The target is a DNA breaking-rejoining protein from Alphaproteobacteria, or possibly one domain of it.

Target sequence: MNGILLIGATLLALAASQAAQDPVKNVPVEFSKGASSITVKDSVRGYATVNYTVAARAGQTIMVRMNTNNGSSYFNVTAPGADDALFNGSIAGNSFTGKLPSTGNYTVQVYLMRNAARRNEVANYTLTLGLR

Starting minibinder: MAALADLTAADLRRFFKRKLERLFSGGLSEEYIMDFLRDFVEALLQVMRKRGLPENPEDREFYEDLEELYKILKDKDYEAFRSQIFKLAEKLSQ

Predicted complex (target, then binder):
Amino acid sequence: MNGILLIGATLLALAASQAAQDPVKNVPVEFSKGASSITVKDSVRGYATVNYTVAARAGQTIMVRMNTNNGSSYFNVTAPGADDALFNGSIAGNSFTGKLPSTGNYTVQVYLMRNAARRNEVANYTLTLGLR
Amino acid sequence: MAALADLTAADLRRFFKRKLERLFSGGLSEEYIMDFLRDFVEALLQVMRKRGLPENPEDREFYEDLEELYKILKDKDYEAFRSQIFKLAEKLSQ
């Protein structure tokens, strides 16, 4: 069976899944002249994520902290080109300070843990990023 | 906080203990806590499996407790999962 009905059903399932799981907001981080930190406010719902991209050099220290109204919301930090996060907030909490291992674009990803994401919960957060 | 690659099995055991304490003191329903812990146990076990079996007996026992919790989850025996969480919590408080 290779009809429009089969394709239609598959497309509906994929579309619903992607809408629920895949919305990604990408935010390049730019520090004002002379500033070494920035604070942003935003929210995430369900499986949506917000990715903050920070250009950095090896040996710099990054600081990331998040305040949130949802205890199941966290952030991860991922080095340029890495498959695994160098910091997983769902395990270690919502505060990270660390020396960066490589030069390039780091990703700070804000998300809800899967239990909260599948309930379509919302997290309203304040994220502070510093680089020195 | 150290990078994920630098965390020891003892660090992960301490993080689990602290997470339990925070969850139970925060006014959340038991059902919410258990739903959170089902995901958290899976995430912790993934990290521990990548590091190999702990040599320290106390850390190895914790790893084995997480593996037991995971097997209970695969069987979808949520009442047994709840019972094992409380048993593990009591163990960690000693």
């Amino acid at each position: 069976m290779n009809g429009i009905l089969l394709i239609g059903a598959t497309l509906l399932a994929l579309a619903a899944s992607q809408a629920a799981q895949d919305p990604v907001k990408n935010v390049p981080v730019e520090f004002s002249k002379g500033a070494s930190s920035i604070t942003v406010k935003d929210s995430v719902r369900g499986y949506a994520t917000v990715n903050y991209t920070v250009a950095a050099r090896a040996g710099q220290t990054i600081m990331v902290r998040m305040n949130t109204n949802n205890g199941s919301s966290y952030f991860n930090v991922t080095a340029p080109g890495a498959d695994d996060a160098l910091f997983n907030g769902s395990i270690a909490g919502n505060s990270f300070t660390g020396k960066l291992p490589s030069t390039g674009n780091y990703t700070v990803q804000v998300y809800l843990m899967r239990n909260a994401a599948r309930r379509n919960e919302v997290a309203n957060y304040t994220l502070t990023l510093g680089l020195r | 906080m150290a990078a994920l690659a630098d965390l020891t099995a003892a660090d992960l055991r301490r993080f689990f203990k602290r997470k339990l304490e925070r969850l139970f003191s925060g006014g959340l329903s038991e059902e919410y806590i258990m739903d959170f812990l089902r995901d958290f146990v899976e995430a912790l076990l993934q990290v521990m499996r990548k590091r190999g079996l702990p040599e320290n007996p106390e850390d190895r026992e914790f790893y084995e407790d997480l593996e037991e919790l995971y097997k209970i989850l695969k069987d979808k025996d949520y009442e047994a999962f709840r019972s094992q969480i409380f048993k593990l919590a009591e163990k960690l408080s000693q």

All structures and binding changes here are computed predictions, not measurements.

## Mutant 1

The binder's Met1 rests on the target's Phe87 and Ala92, Leu12 grazes target Ile91, and Phe36 lies against target Ser72, Tyr74, Met113 and Asn115. Does predicted binding rise after M1F, L12K and F36L?

Prediction: No, it falls. No reliable bound arrangement emerges, so the contacts cannot show which edit is responsible.

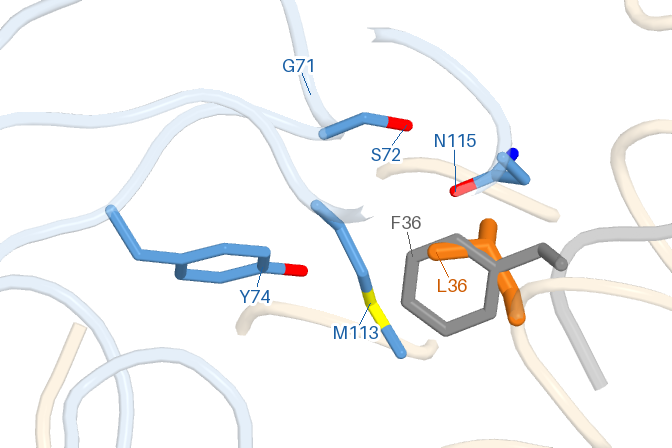
F36L overlaid on the earlier pose, with the old side chain gray, the new one orange, and target residues including Tyr74 and Met113 blue. In every panel, a dashed line is a polar contact in that particular model; the text counts only contacts that most of the models share.

## Mutant 2

On the binder's second helix, Asp35 forms salt bridges with target Arg118 and Arg119. Asp39 contacts target Arg114, Asn115 and Arg118, and Ala43 brushes target Ile91. Do D35R, D39E and A43I leave the target bound more firmly in the model?

Prediction: No, far less firmly. The binder's placement becomes uncertain. Putting a positive charge beside two target arginines is a plausible cause.

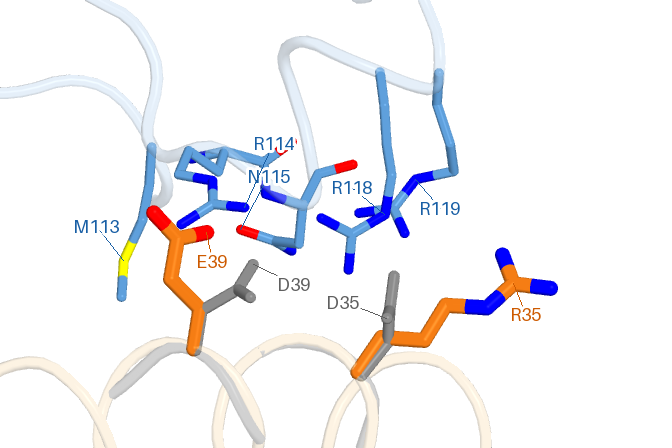
D39E and D35R overlaid on the earlier pose, near target Arg114, Arg118 and Arg119.

## Mutant 3

Binder Tyr32 hydrogen-bonds to target Ser72 and Glu121 and leans on Arg119, while binder Phe40 meets target Ile91 and Met113. Which way do Y32G and F40L shift predicted affinity?

Prediction: Downward; affinity likely drops sharply. No dependable complex results. Glycine removes a side chain and may loosen the helix, though its effect is not isolated.

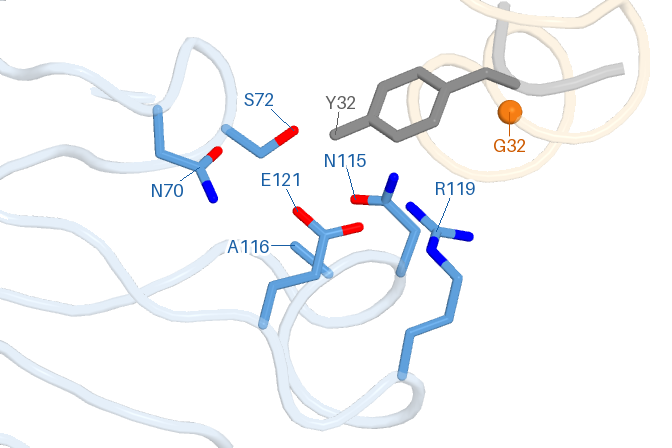
Y32G overlaid on the earlier pose, near target Ser72, Arg119 and Glu121.

## Mutant 4

Lys19, on the binder's first helix, hydrogen-bonds to target Tyr74. Would K19Y make the binder better?

Prediction: Probably not; it looks much worse. The model cannot place this mutant reliably. The site may need a flexible, positive hydrogen-bond donor, which a rigid ring imitates poorly.

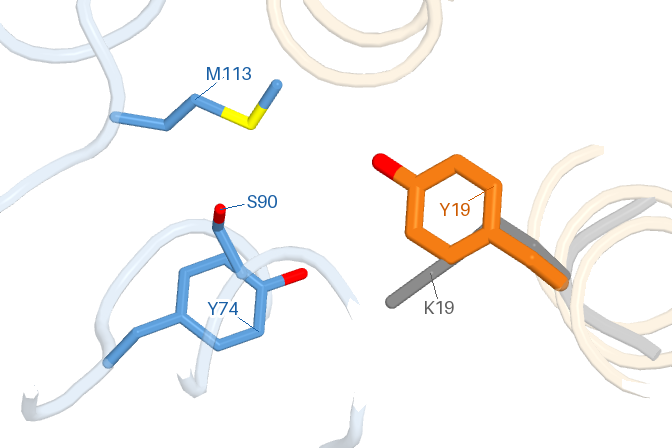
K19Y overlaid on the earlier pose, near target Tyr74 and Ser90.

## Mutant 5

Binder Ala2 skims target Phe87, Tyr32 bonds to target Ser72 and Glu121, and Phe40 touches target Ile91 and Met113. A2G, Y32F and F40L: keep or toss?

Prediction: Toss; computed binding worsens greatly. Each edit looks conservative, yet together they leave no trustworthy structure to explain the loss.

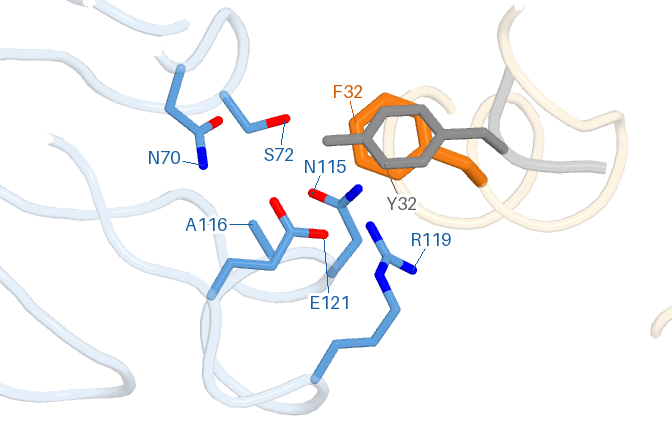
Y32F overlaid on the earlier pose, near target Ser72 and Glu121.

## Mutant 6

Binder Phe36 sits by target Tyr74 and Met113, while Asp39 bonds to the target's Asn115 backbone and pairs with its Arg118. Would F36W and D39P disrupt modelled binding?

Prediction: Yes, severely. No clear binding mode appears. Proline may distort the helix as well as removing a charge, and tryptophan may be too bulky.

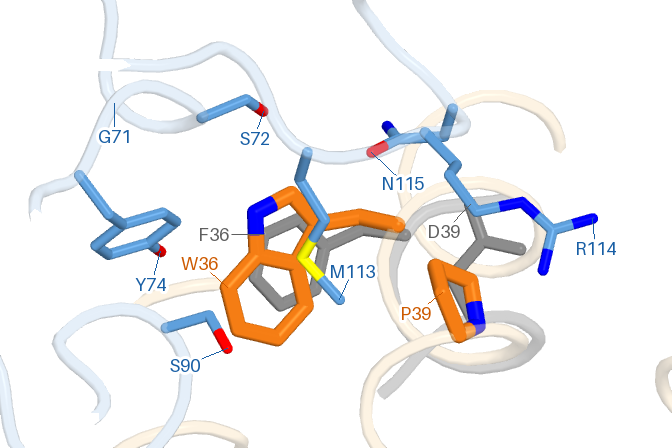
F36W and D39P overlaid on the earlier pose, near target Tyr74, Met113 and Asn115.

## Mutant 7

Binder Lys19 bonds to target Tyr74, and Asp35 pairs with target Arg118 and Arg119. Does predicted binding rise after K19E and D35K?

Prediction: No, it falls steeply, and the complex is uncertain. The two reversals preserve net charge, which suggests that it matters where each charge sits.

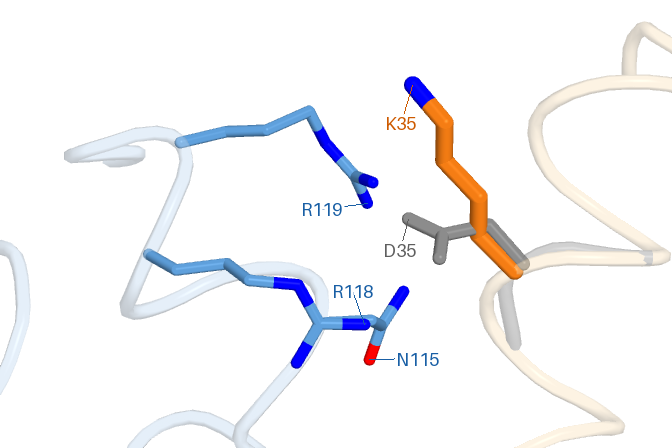
D35K overlaid on the earlier pose, near target Arg118 and Arg119.

## Mutant 8

In the binder's opening loop, Met1 lies on target Phe87 and Ala92, and Ala3 just reaches target Leu86. Do you expect M1Q and A3K to hold the target more firmly than the best design so far, still the starting one?

Prediction: No, much less firmly. Polar side chains may suit this greasy patch poorly, but there is no reliable structure to confirm it.

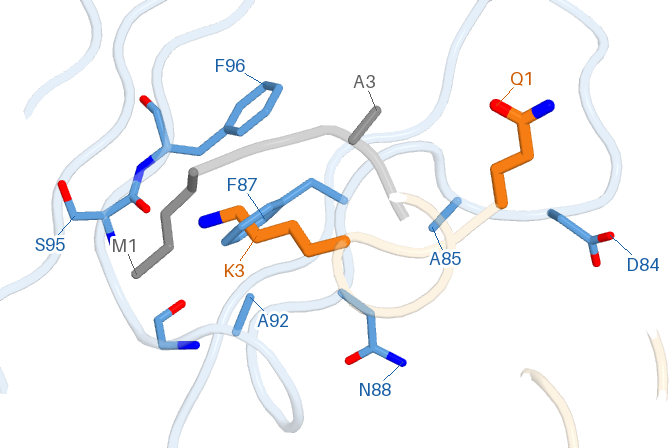
M1Q and A3K overlaid on the earlier pose, near target Phe87 and Ala92.

## Mutant 9

Binder Phe36 touches target Ser72, Tyr74, Met113 and Asn115. In which direction does F36H move predicted affinity?

Prediction: Upward; affinity likely rises greatly, and this becomes the best design so far. His36 stays against target Met113 and adds a hydrogen bond to Ser72. A compact polar ring probably suits this partly polar site, and the leucine and tryptophan tried earlier do not offer that combination.

Elsewhere, binder Arg18 gains a bond to the target's Ala92 backbone, and Leu4 settles on target Leu86 and Asn88. Binder Asp39 and Phe40 lose target Arg118 and Met113, respectively.

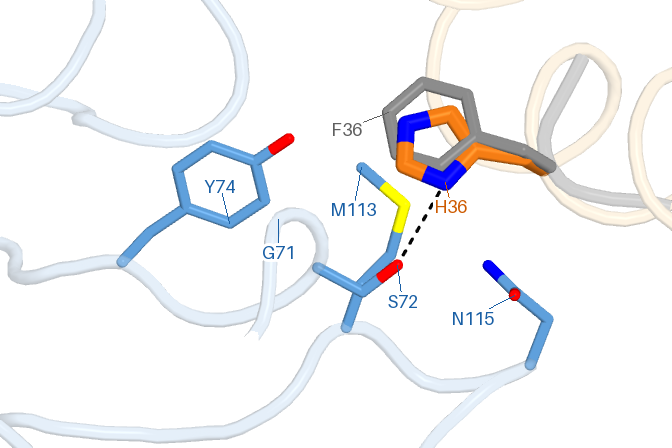
F36H near target Ser72, Tyr74 and Met113.

## Mutant 10

Binder Arg18 hydrogen-bonds to the backbone of target Ala92. Would R18L improve the binder?

Prediction: Probably not; it looks far worse, with no convincing docked arrangement. Leucine cannot make that bond, though the lost charge or added greasy surface could matter more.

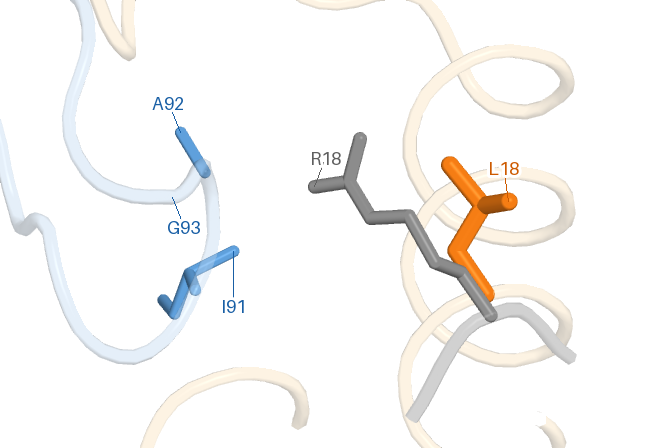
R18L near target Ile91, Ala92 and Gly93.

## Mutant 11

Binder Lys19 still hydrogen-bonds to target Tyr74. K19R: keep or toss, binding-wise?

Prediction: Keep; computed binding improves, so K19R joins F36H. Arg19 retains the bond, lies against target Tyr74 and also bonds to the target's Ser90 backbone. Its broad, flat tip probably adds reach while preserving the positive charge.

Nearby contacts rearrange. Binder Asp35 trades its salt bridge with target Arg118 for a hydrogen bond to Asn115. Binder Arg18 loses its bond to target Ala92, so that bond appears dispensable here.

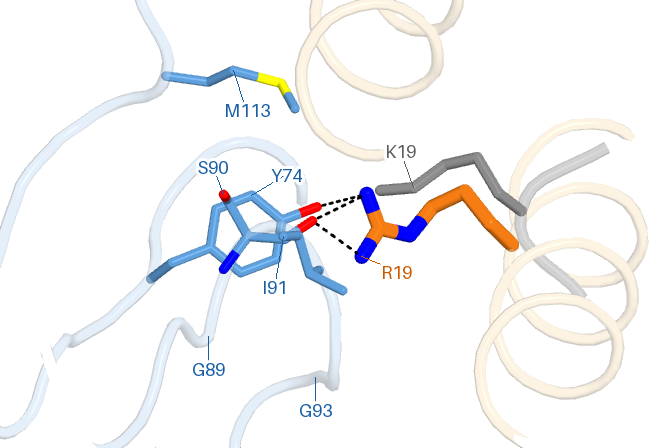
K19R near target Tyr74 and Ser90.

## Mutant 12

Phe15, on the binder's first helix, covers target Ile91 and Ala92. Would F15V disrupt predicted binding?

Prediction: No, binding looks about the same, and the edit is not carried forward. Val15 only grazes target Ile91. New contacts may compensate: binder Met1 reaches target Ala92 and Ser95, and Arg19 bonds to the target's Ile91 backbone.

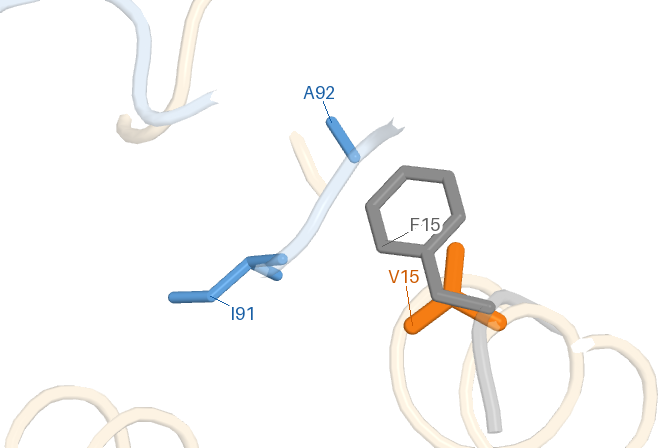
F15V near target Ile91 and Ala92.

## Mutant 13

Binder Ala3 touches target Leu86, Arg19 bonds to target Tyr74 and Ser90, and Phe40 rests on target Ile91. Does modelled binding rise after A3S, R19I and F40V?

Prediction: No, it falls a long way. The binder shifts, with Ser3 still on target Leu86 and Val40 now on target Met113. Ile19 scarcely reaches target Ser90 and Ile91. Losing the arginine's hydrogen bonds is a likely contributor, though it is not tested alone.

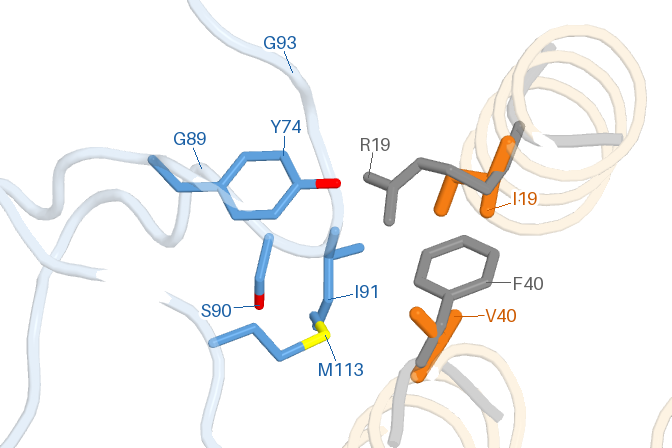
R19I and F40V near target Tyr74, Ile91 and Met113.

## Mutant 14

Binder Ala2 lightly touches target Phe87 and Phe96, Phe15 covers target Ile91 and Ala92, and Tyr32 bonds to target Ser72 and Glu121. Do you expect A2N, F15M and Y32R to hold the target more firmly than the best design so far?

Prediction: Yes, more firmly, and all three edits carry forward. Asn2 nestles against target Phe87 and Phe96 and bonds to the backbone of Ser95 and Thr97. Met15 keeps target Ile91 and Ala92 covered. Arg32 gives up the tyrosine's hydrogen bonds and lies against target Arg119, a like charge. The new loop bonds may outweigh a cost there, but the edits cannot be credited separately.

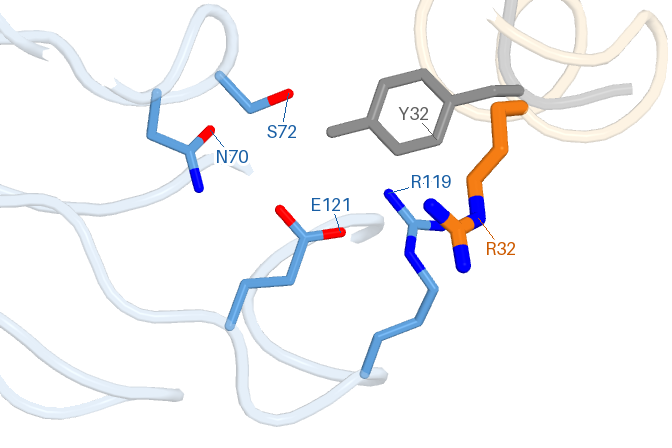
Y32R near target Ser72, Arg119 and Glu121.

## Mutant 15

Binder Met1 now lies on target Thr97 and Gly98, and Phe40 on target Ile91. Which way do M1S and F40L shift predicted affinity?

Prediction: Upward; affinity likely rises, and both edits are kept. Ser1 makes only faint contact, while Leu40 stays on target Ile91. These contacts do not explain the gain. F40L also appeared in mutants 3 and 5, so a losing combination need not rule out each of its edits.

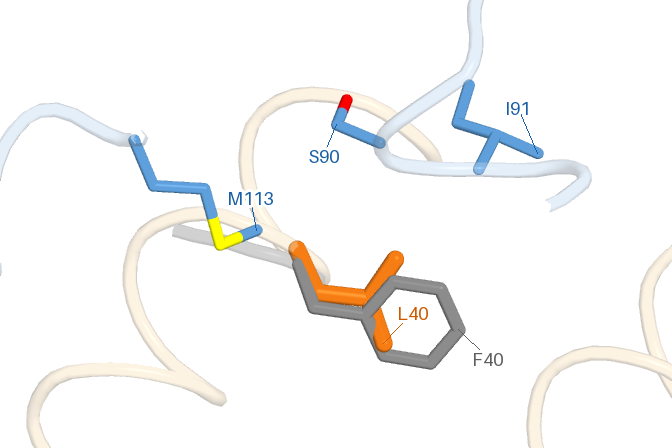
F40L near target Ser90, Ile91 and Met113.

## Mutant 16

Binder Asn2 bonds to the backbone of target Ser95 and Thr97, Arg32 leans on target Arg119, and Leu44 meets target Ile91. Would N2G, R32Q and L44V make the binder better?

Prediction: Probably not; it looks much worse, and the model finds no settled complex. Losing the asparagine's bonds and shortening the leucine may outweigh any relief from charge repulsion.

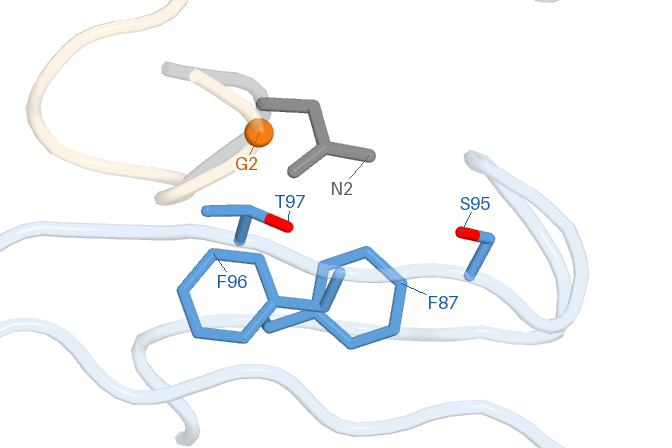
N2G near target Phe87, Ser95, Phe96 and Thr97.

## What the predictions favor

The best design overall is mutant 15, which carries M1S, A2N, F15M, K19R, Y32R, F36H and F40L and is predicted to bind far better than the start.

Final sequence: SNALADLTAADLRRMFKRRLERLFSGGLSEERIMDHLRDLVEALLQVMRKRGLPENPEDREFYEDLEELYKILKDKDYEAFRSQIFKLAEKLSQ

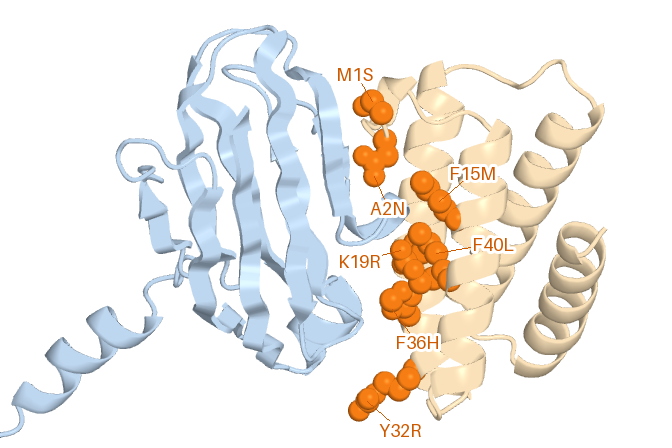
The final complex, with the target pale blue, the binder pale orange, and side chains that differ from the start as orange spheres.

The clearest preferences, each shown by a single edit, are histidine at binder position 36, bonding to target Ser72, and arginine at 19, engaging target Tyr74 and nearby backbone. Arginine is also favored over leucine at binder position 18.

Less directly, the predictions favor hydrophobic side chains at binder positions 15, 40 and 44 around target Ile91, and these need not be aromatic. They favor acidic residues facing the target's arginines, with binder Asp35 pairing with target Arg119, and Asp39 and Glu42 with target Arg114. In the opening loop, binder Asn2 and Leu4 hydrogen-bond to the target's backbone.

The predictions argue against tyrosine at binder position 19. On evidence from combined edits only, they also disfavor isoleucine or glutamate there, a positive charge at 35, glycine at 2 or 32, and proline at 39.